Client: The target is the toxin TumE from Nostocales.

Target sequence: MSRKIIQGYLDEVEQLLINCSNVYIEEYSAVILTPERANLRIRIRFAIKYLLAVSEAFVVVNNQIEYVDYRYHFQAHIPHPPVSQSVISDF

Starting minibinder: MSEEKLKKLKEKLKEAEEKEKKLMKKYPGADDIVVLLYMLAIAEVFGLSDVDISFSKKGGGSSSSSPPPPNASVLADVISILADYVKKNQ

Consultant: All structures here, and all verdicts on whether binding improves, weakens or holds, are computed rather than measured.

Client: What does the replacement F55Y do in the binder's strand?

Consultant: F55 lies against target Y70 and Y72 and shares a backbone hydrogen bond with Y72. The variant ranks far lower than the start. It yields no reliable bound arrangement, so one can only infer that the added hydroxyl is awkward in this particular setting. The start remains the template, meaning the best design so far.

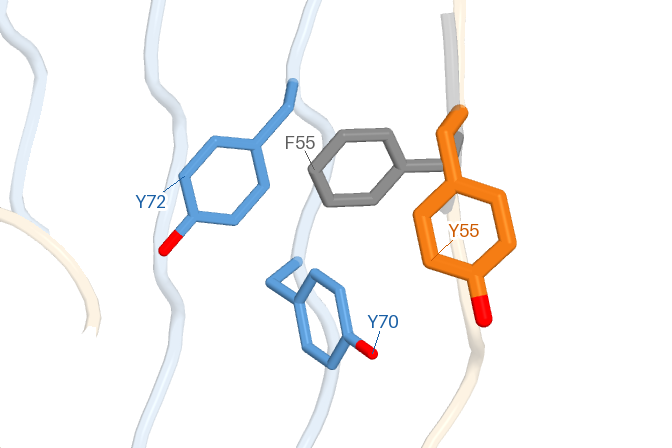
Binder F55Y beside target Y70 and Y72, with the old side chain gray, the new one orange and target residues blue. Each close-up shows one of several predicted models, with close polar atoms joined by dashes; a bond that most other predictions lack is treated as absent in the text.

Client: What about I53V together with L82R?

Consultant: In the strand, I53 pairs its backbone with target F74, while L82, in the third helix, touches target F46, L52 and F74. The predicted effect is strongly negative, and the binder's placement becomes uncertain. Burying a charged arginine among hydrophobic groups is a likely cause, though the replacements are not separated here.

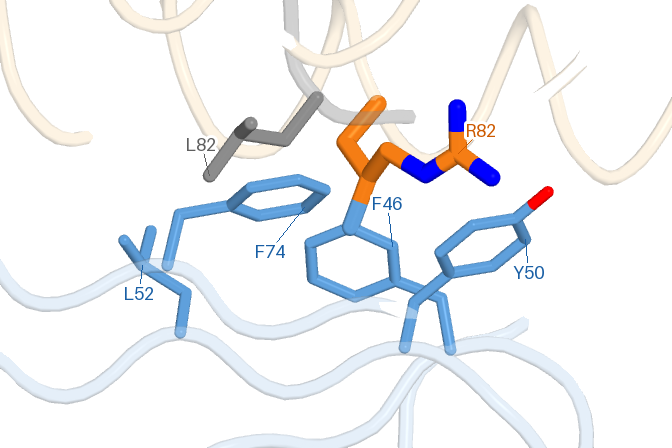
Binder L82R with target F46, Y50, L52 and F74.

Client: And L82V alone?

Consultant: This shortens the leucine facing target F46, L52 and F74. The variant ranks higher and becomes the template. V82 keeps F46 and F74 but leaves L52, and binder A72 gains a hydrogen bond from its backbone to target E12. A smaller hydrophobic residue may let the helix settle more comfortably.

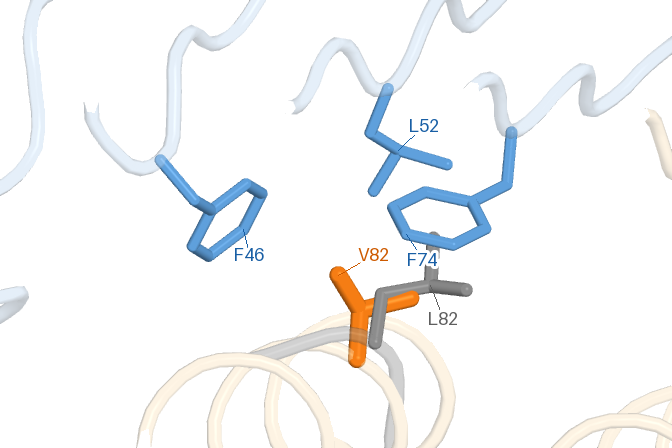
Binder L82V with target F46, L52 and F74.

Client: How does Y85A fare, a turn further along that helix?

Consultant: Y85 rests against target F74 in the template. The predicted effect is negative, so tyrosine stays. A85 makes no lasting contact, and target Y72 loses its packing with binder F55 while gaining binder L36. Alanine is probably too short to cover this aromatic patch.

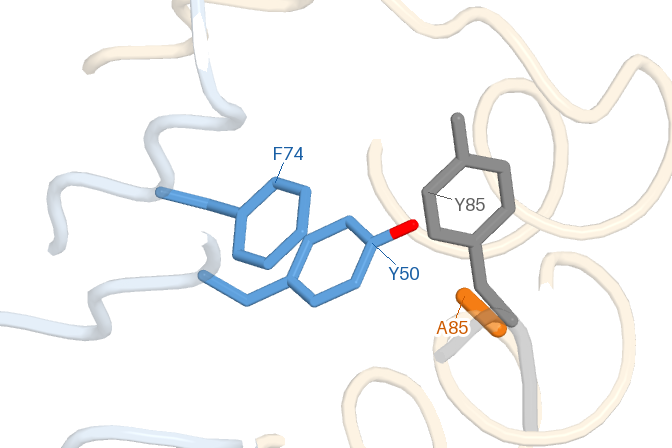
Binder Y85A with target Y50 and F74.

Client: What happens with P70L, in the loop before that helix?

Consultant: P70 touches target Y67. The variant ranks about level with the template and is not kept. L70 reaches target Y9, F58, I65 and Y67 and forms a backbone hydrogen bond with I65. These added contacts do not explain the unchanged ranking.

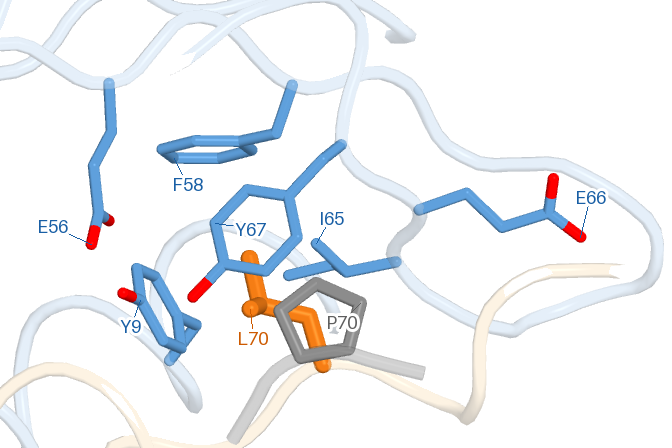
Binder P70L with target Y9, F58, I65 and Y67.

Client: Suppose P70A is combined with I53V?

Consultant: The proline sits against target Y67, and I53 bonds to the backbone of target F74. The predicted effect is neutral, leaving the template unchanged. V53 preserves that bond, while A70 touches target I65 and pairs with its backbone. Valine's acceptance here suggests that L82R was the problem in the earlier pair.

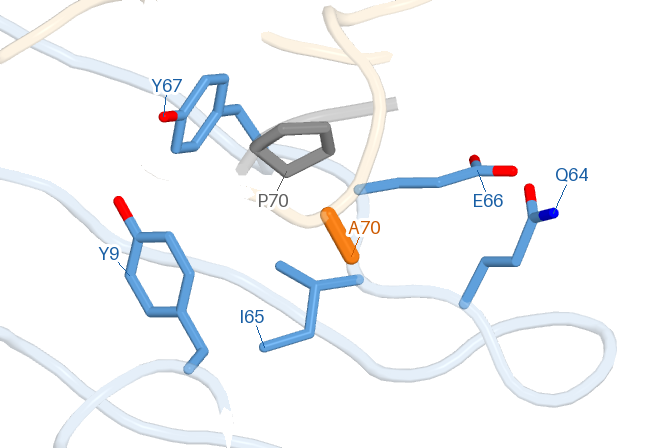
Binder P70A with target Y9, I65 and Y67.

Client: What comes of D52F with Q90R?

Consultant: Strand residue D52 hydrogen-bonds to target H73, and the binder's terminal Q90 only grazes target A47. The ranking is essentially unchanged, and neither is adopted. F52 lies against target H73 and Q75, while R90 brushes target Y50. Binder D50 gains hydrogen bonds to target H77 and I78, as does binder S54 to target R71, but the third helix loses its bond to target E12 and its contact with V54. Gains and losses may cancel.

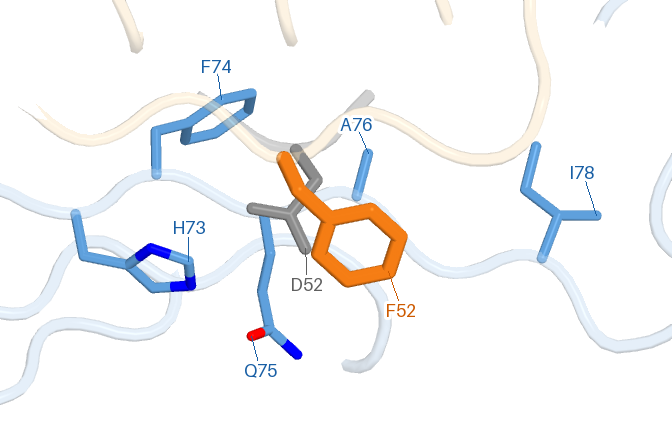
Binder D52F with target H73 and Q75.

Client: And S54Y, also in the strand?

Consultant: S54 sits against target H73. This variant ranks lower and is set aside. Y54 meets target R71 instead, binder D32 gains packing against target Y70, and binder A72 loses its bond to target E12. The bulky ring may not fit where serine does.

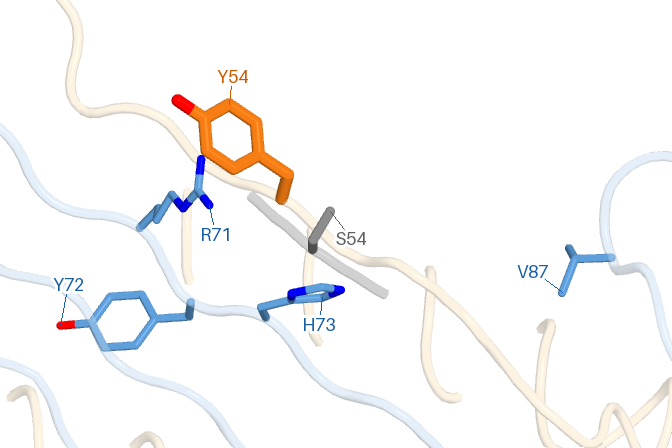
Binder S54Y with target R71 and H73.

Client: What if A30F accompanies F55Y?

Consultant: A30, in a binder loop, has no stable target contact, while F55 touches target Y70 and Y72 and pairs with the Y72 backbone. The predicted effect is strongly positive, and both replacements enter the template. F30 and Y55 gather around target Y70, joined by binder D32 and P67, with P67 also reaching target Y67. Position 55 loses its Y72 contacts, binder A72 its bond to target E12, and binder I79 its contact with target L16.

Enclosing Y70 plausibly outweighs those losses. Since F55Y alone ranks far lower in the starting design, its effect appears to depend on its surroundings, and neither replacement can take sole credit.

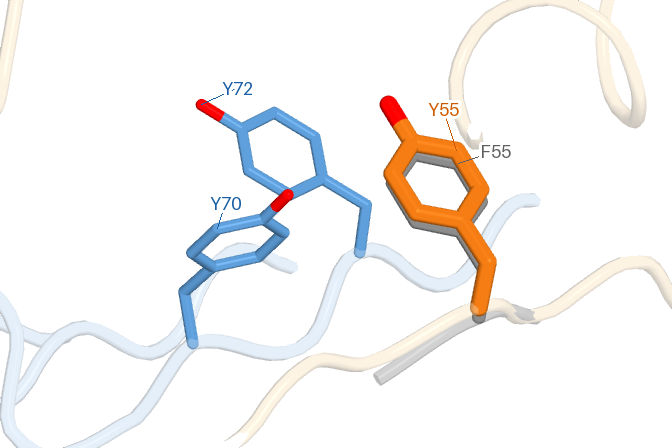
Binder F55Y with target Y70 and Y72.

Client: How do D32S, I53N and L75A do together?

Consultant: D32, in the second helix, touches and hydrogen-bonds to target Y70. I53 skims target Y72, and L75, in the third helix, nestles against target V13, L16 and V54. The variant ranks far lower and is dropped. No dependable complex emerges. Losing two large hydrophobic side chains could undermine both fold and interface, but the blame cannot be divided.

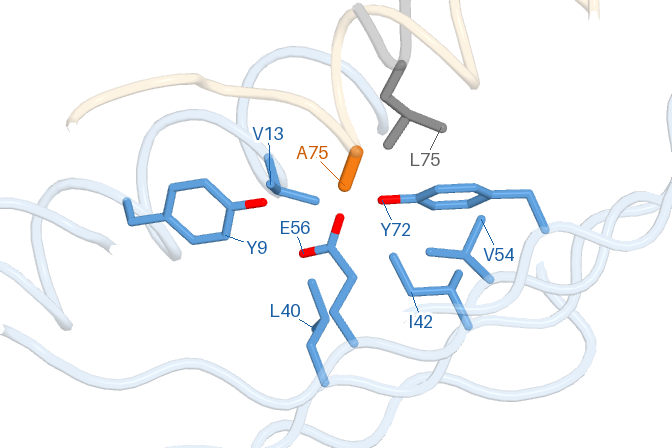
Binder L75A with target V13, V54 and Y72.

Client: What about P67L, N71L and Y85I?

Consultant: In the long loop, P67 contacts target Y67 and Y70, and N71 just reaches target Y9. Helical Y85 covers target F74. Here the predicted effect is strongly negative, so the template stands. With no trustworthy placement, the cause is unclear, although losing the ring at 85 would fit the Y85A result.

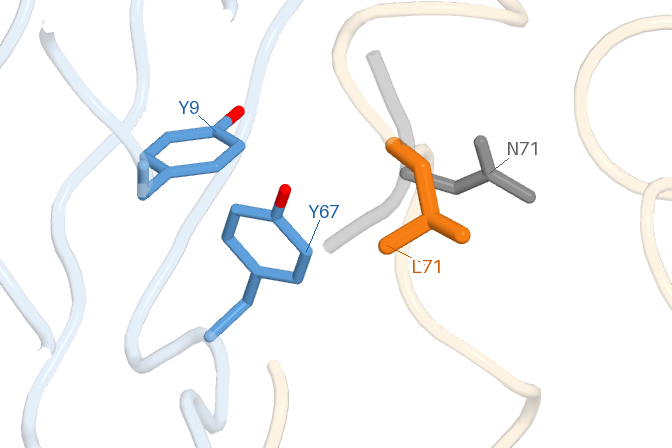
Binder N71L with target Y9 and Y67.

Client: And L40G with S49T?

Consultant: Binder L40, in the second helix, leans on target F74, and loop residue S49 lightly touches target A76. The pair ranks far lower and is discarded. The binder cannot be placed with confidence. Glycine removes a hydrophobic side chain and tends to destabilize helices, making it a reasonable suspect, though S49T may contribute.

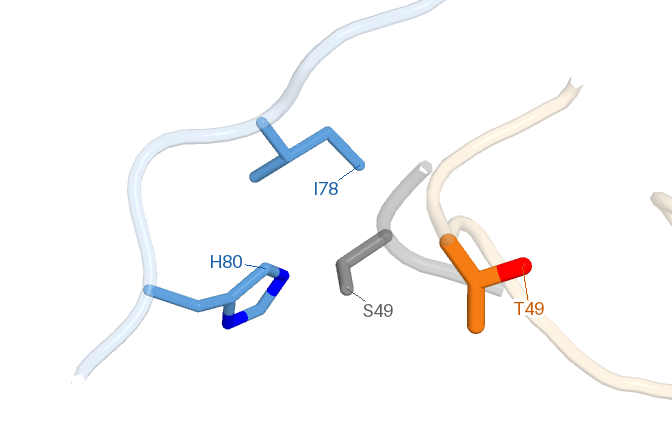
Binder S49T with target I78 and H80.

Client: What follows from the loop replacements F30G, L48I and S49D?

Consultant: F30 lies against target Y70, L48 has no persistent partner, and S49 grazes target A76. The predicted effect is strongly negative, and none is retained. D49 gains a backbone bond with A76, but G30 and I48 make no steady contact. Binder P67 also loses target Y67 and Y70, and binder P70 loses target Y9. Breaking up the cluster around Y70 is a plausible explanation, although F30G is not isolated.

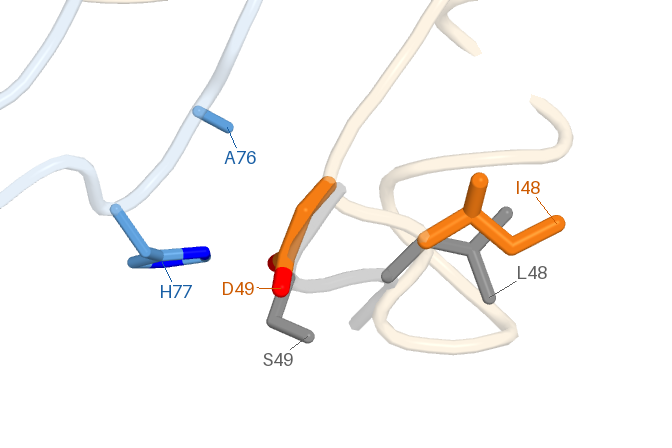
Binder S49D and L48I near target A76 and H77, with the old binder laid onto the new pose.

Client: How about V51I, D52R and N71S?

Consultant: In the strand, V51 scarcely reaches target F74 and D52 touches target H73, while N71 in the loop brushes target Y9. The variant ranks higher and becomes the template. I51 contacts target F74, A76 and V87 and pairs with the A76 backbone. R52 lies along target H73 and I88, making backbone bonds to V87 and S89. S71 only skims target Y9 and Y67.

Binder D32 and V35 now meet target F91, and binder M39 meets target S89. Meanwhile, F30 and D32 give up their packing against target Y70, and P67 leaves target Y67. The benefit probably comes from engaging the target's C-terminal strand, though no single replacement can be credited.

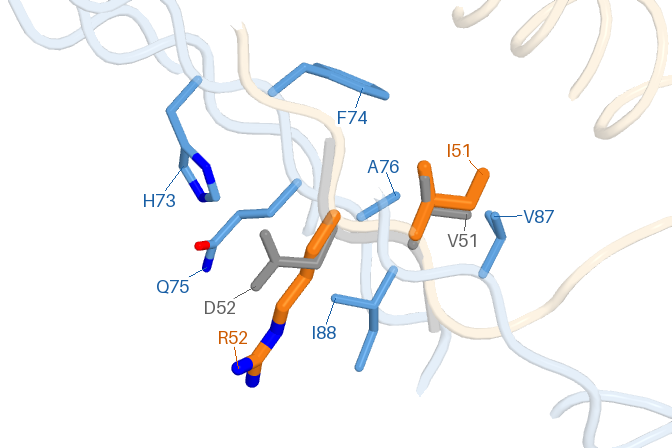
Binder D52R and V51I with target H73, F74, A76, V87 and I88.

Client: What does the reversal Y55F do now?

Consultant: Y55 sits among target Y70, Y72 and F91, with a backbone bond to Y72. The variant ranks about the same, so the template keeps tyrosine. F55 preserves all those contacts, suggesting that the hydroxyl matters little in this setting.

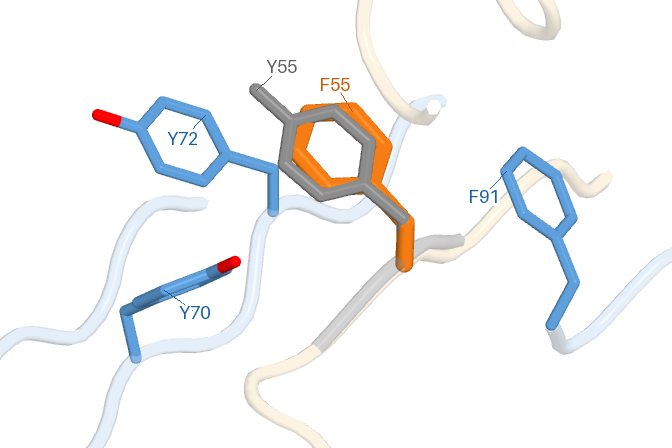
Binder Y55F with target Y70, Y72 and F91.

Client: And I53K with K57D?

Consultant: I53 pairs with the backbone of target F74 and touches target F91. K57, just past the strand, lies along target V68, D69 and Y70 and hydrogen-bonds to the backbones of Y67, V68 and Y70. The predicted effect is strongly negative, and neither is kept.

The binder shifts: K53 pairs with target Y72 instead, and D57 hardly reaches target Y67 and V68. Binder P67 regains target Y67, but the second helix loses target S89 and F91. A charge beside F91, or a short acidic residue near target D69, could each disturb the alignment.

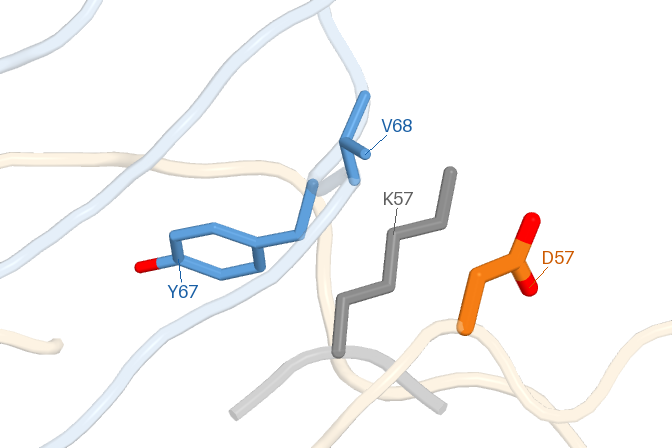
Binder K57D near target Y67 and V68, with the old binder laid onto the new pose.

Client: Which design ranks highest overall?

Consultant: The template carrying A30F, V51I, D52R, F55Y, N71S and L82V. It ranks far higher than the start, and its interface is predicted with confidence.

Its sequence: MSEEKLKKLKEKLKEAEEKEKKLMKKYPGFDDIVVLLYMLAIAEVFGLSDIRISYSKKGGGSSSSSPPPPSASVLADVISIVADYVKKNQ

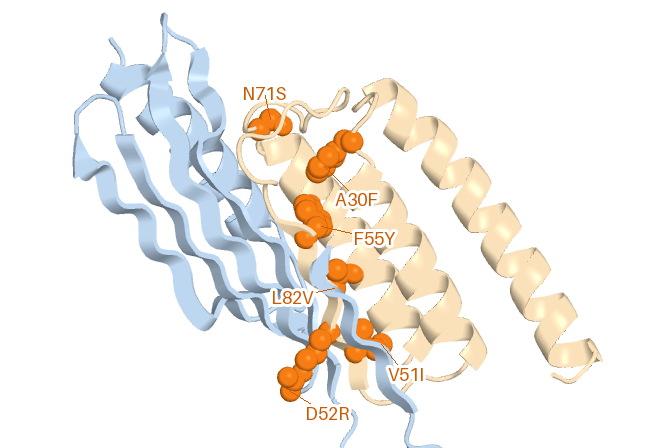
The final complex, with the target pale blue, the binder pale orange and side chains that differ from the start as orange spheres.

Client: So what does TumE want from a binder?

Consultant: The predictions favor a binder strand that pairs with the target's backbone along both Y72 to A76 and Q85 to F91. They favor hydrophobic residues at binder 51 and 53, a small serine at 54, an aromatic ring at 55 and lysine at 57. Position 52 accepts varied chemistry, with arginine in the best combination.

On the third helix, they favor hydrophobic residues at 75, 78, 79, 82 and 86, facing the target surface around L16, F46, L52 and F74. Valine is preferred to leucine at 82, and tyrosine to alanine at 85. The second helix adds L40 against target F74 and V35 against target F91, while binder loop position 70 is tolerant.

The predictions disfavor bulk at binder 54 and trimming 85. They also argue against polar residues at 53, a charge at 82, aspartate at 57, alanine at 75 and glycine at 30 or 40, though those cautions rest on combined replacements.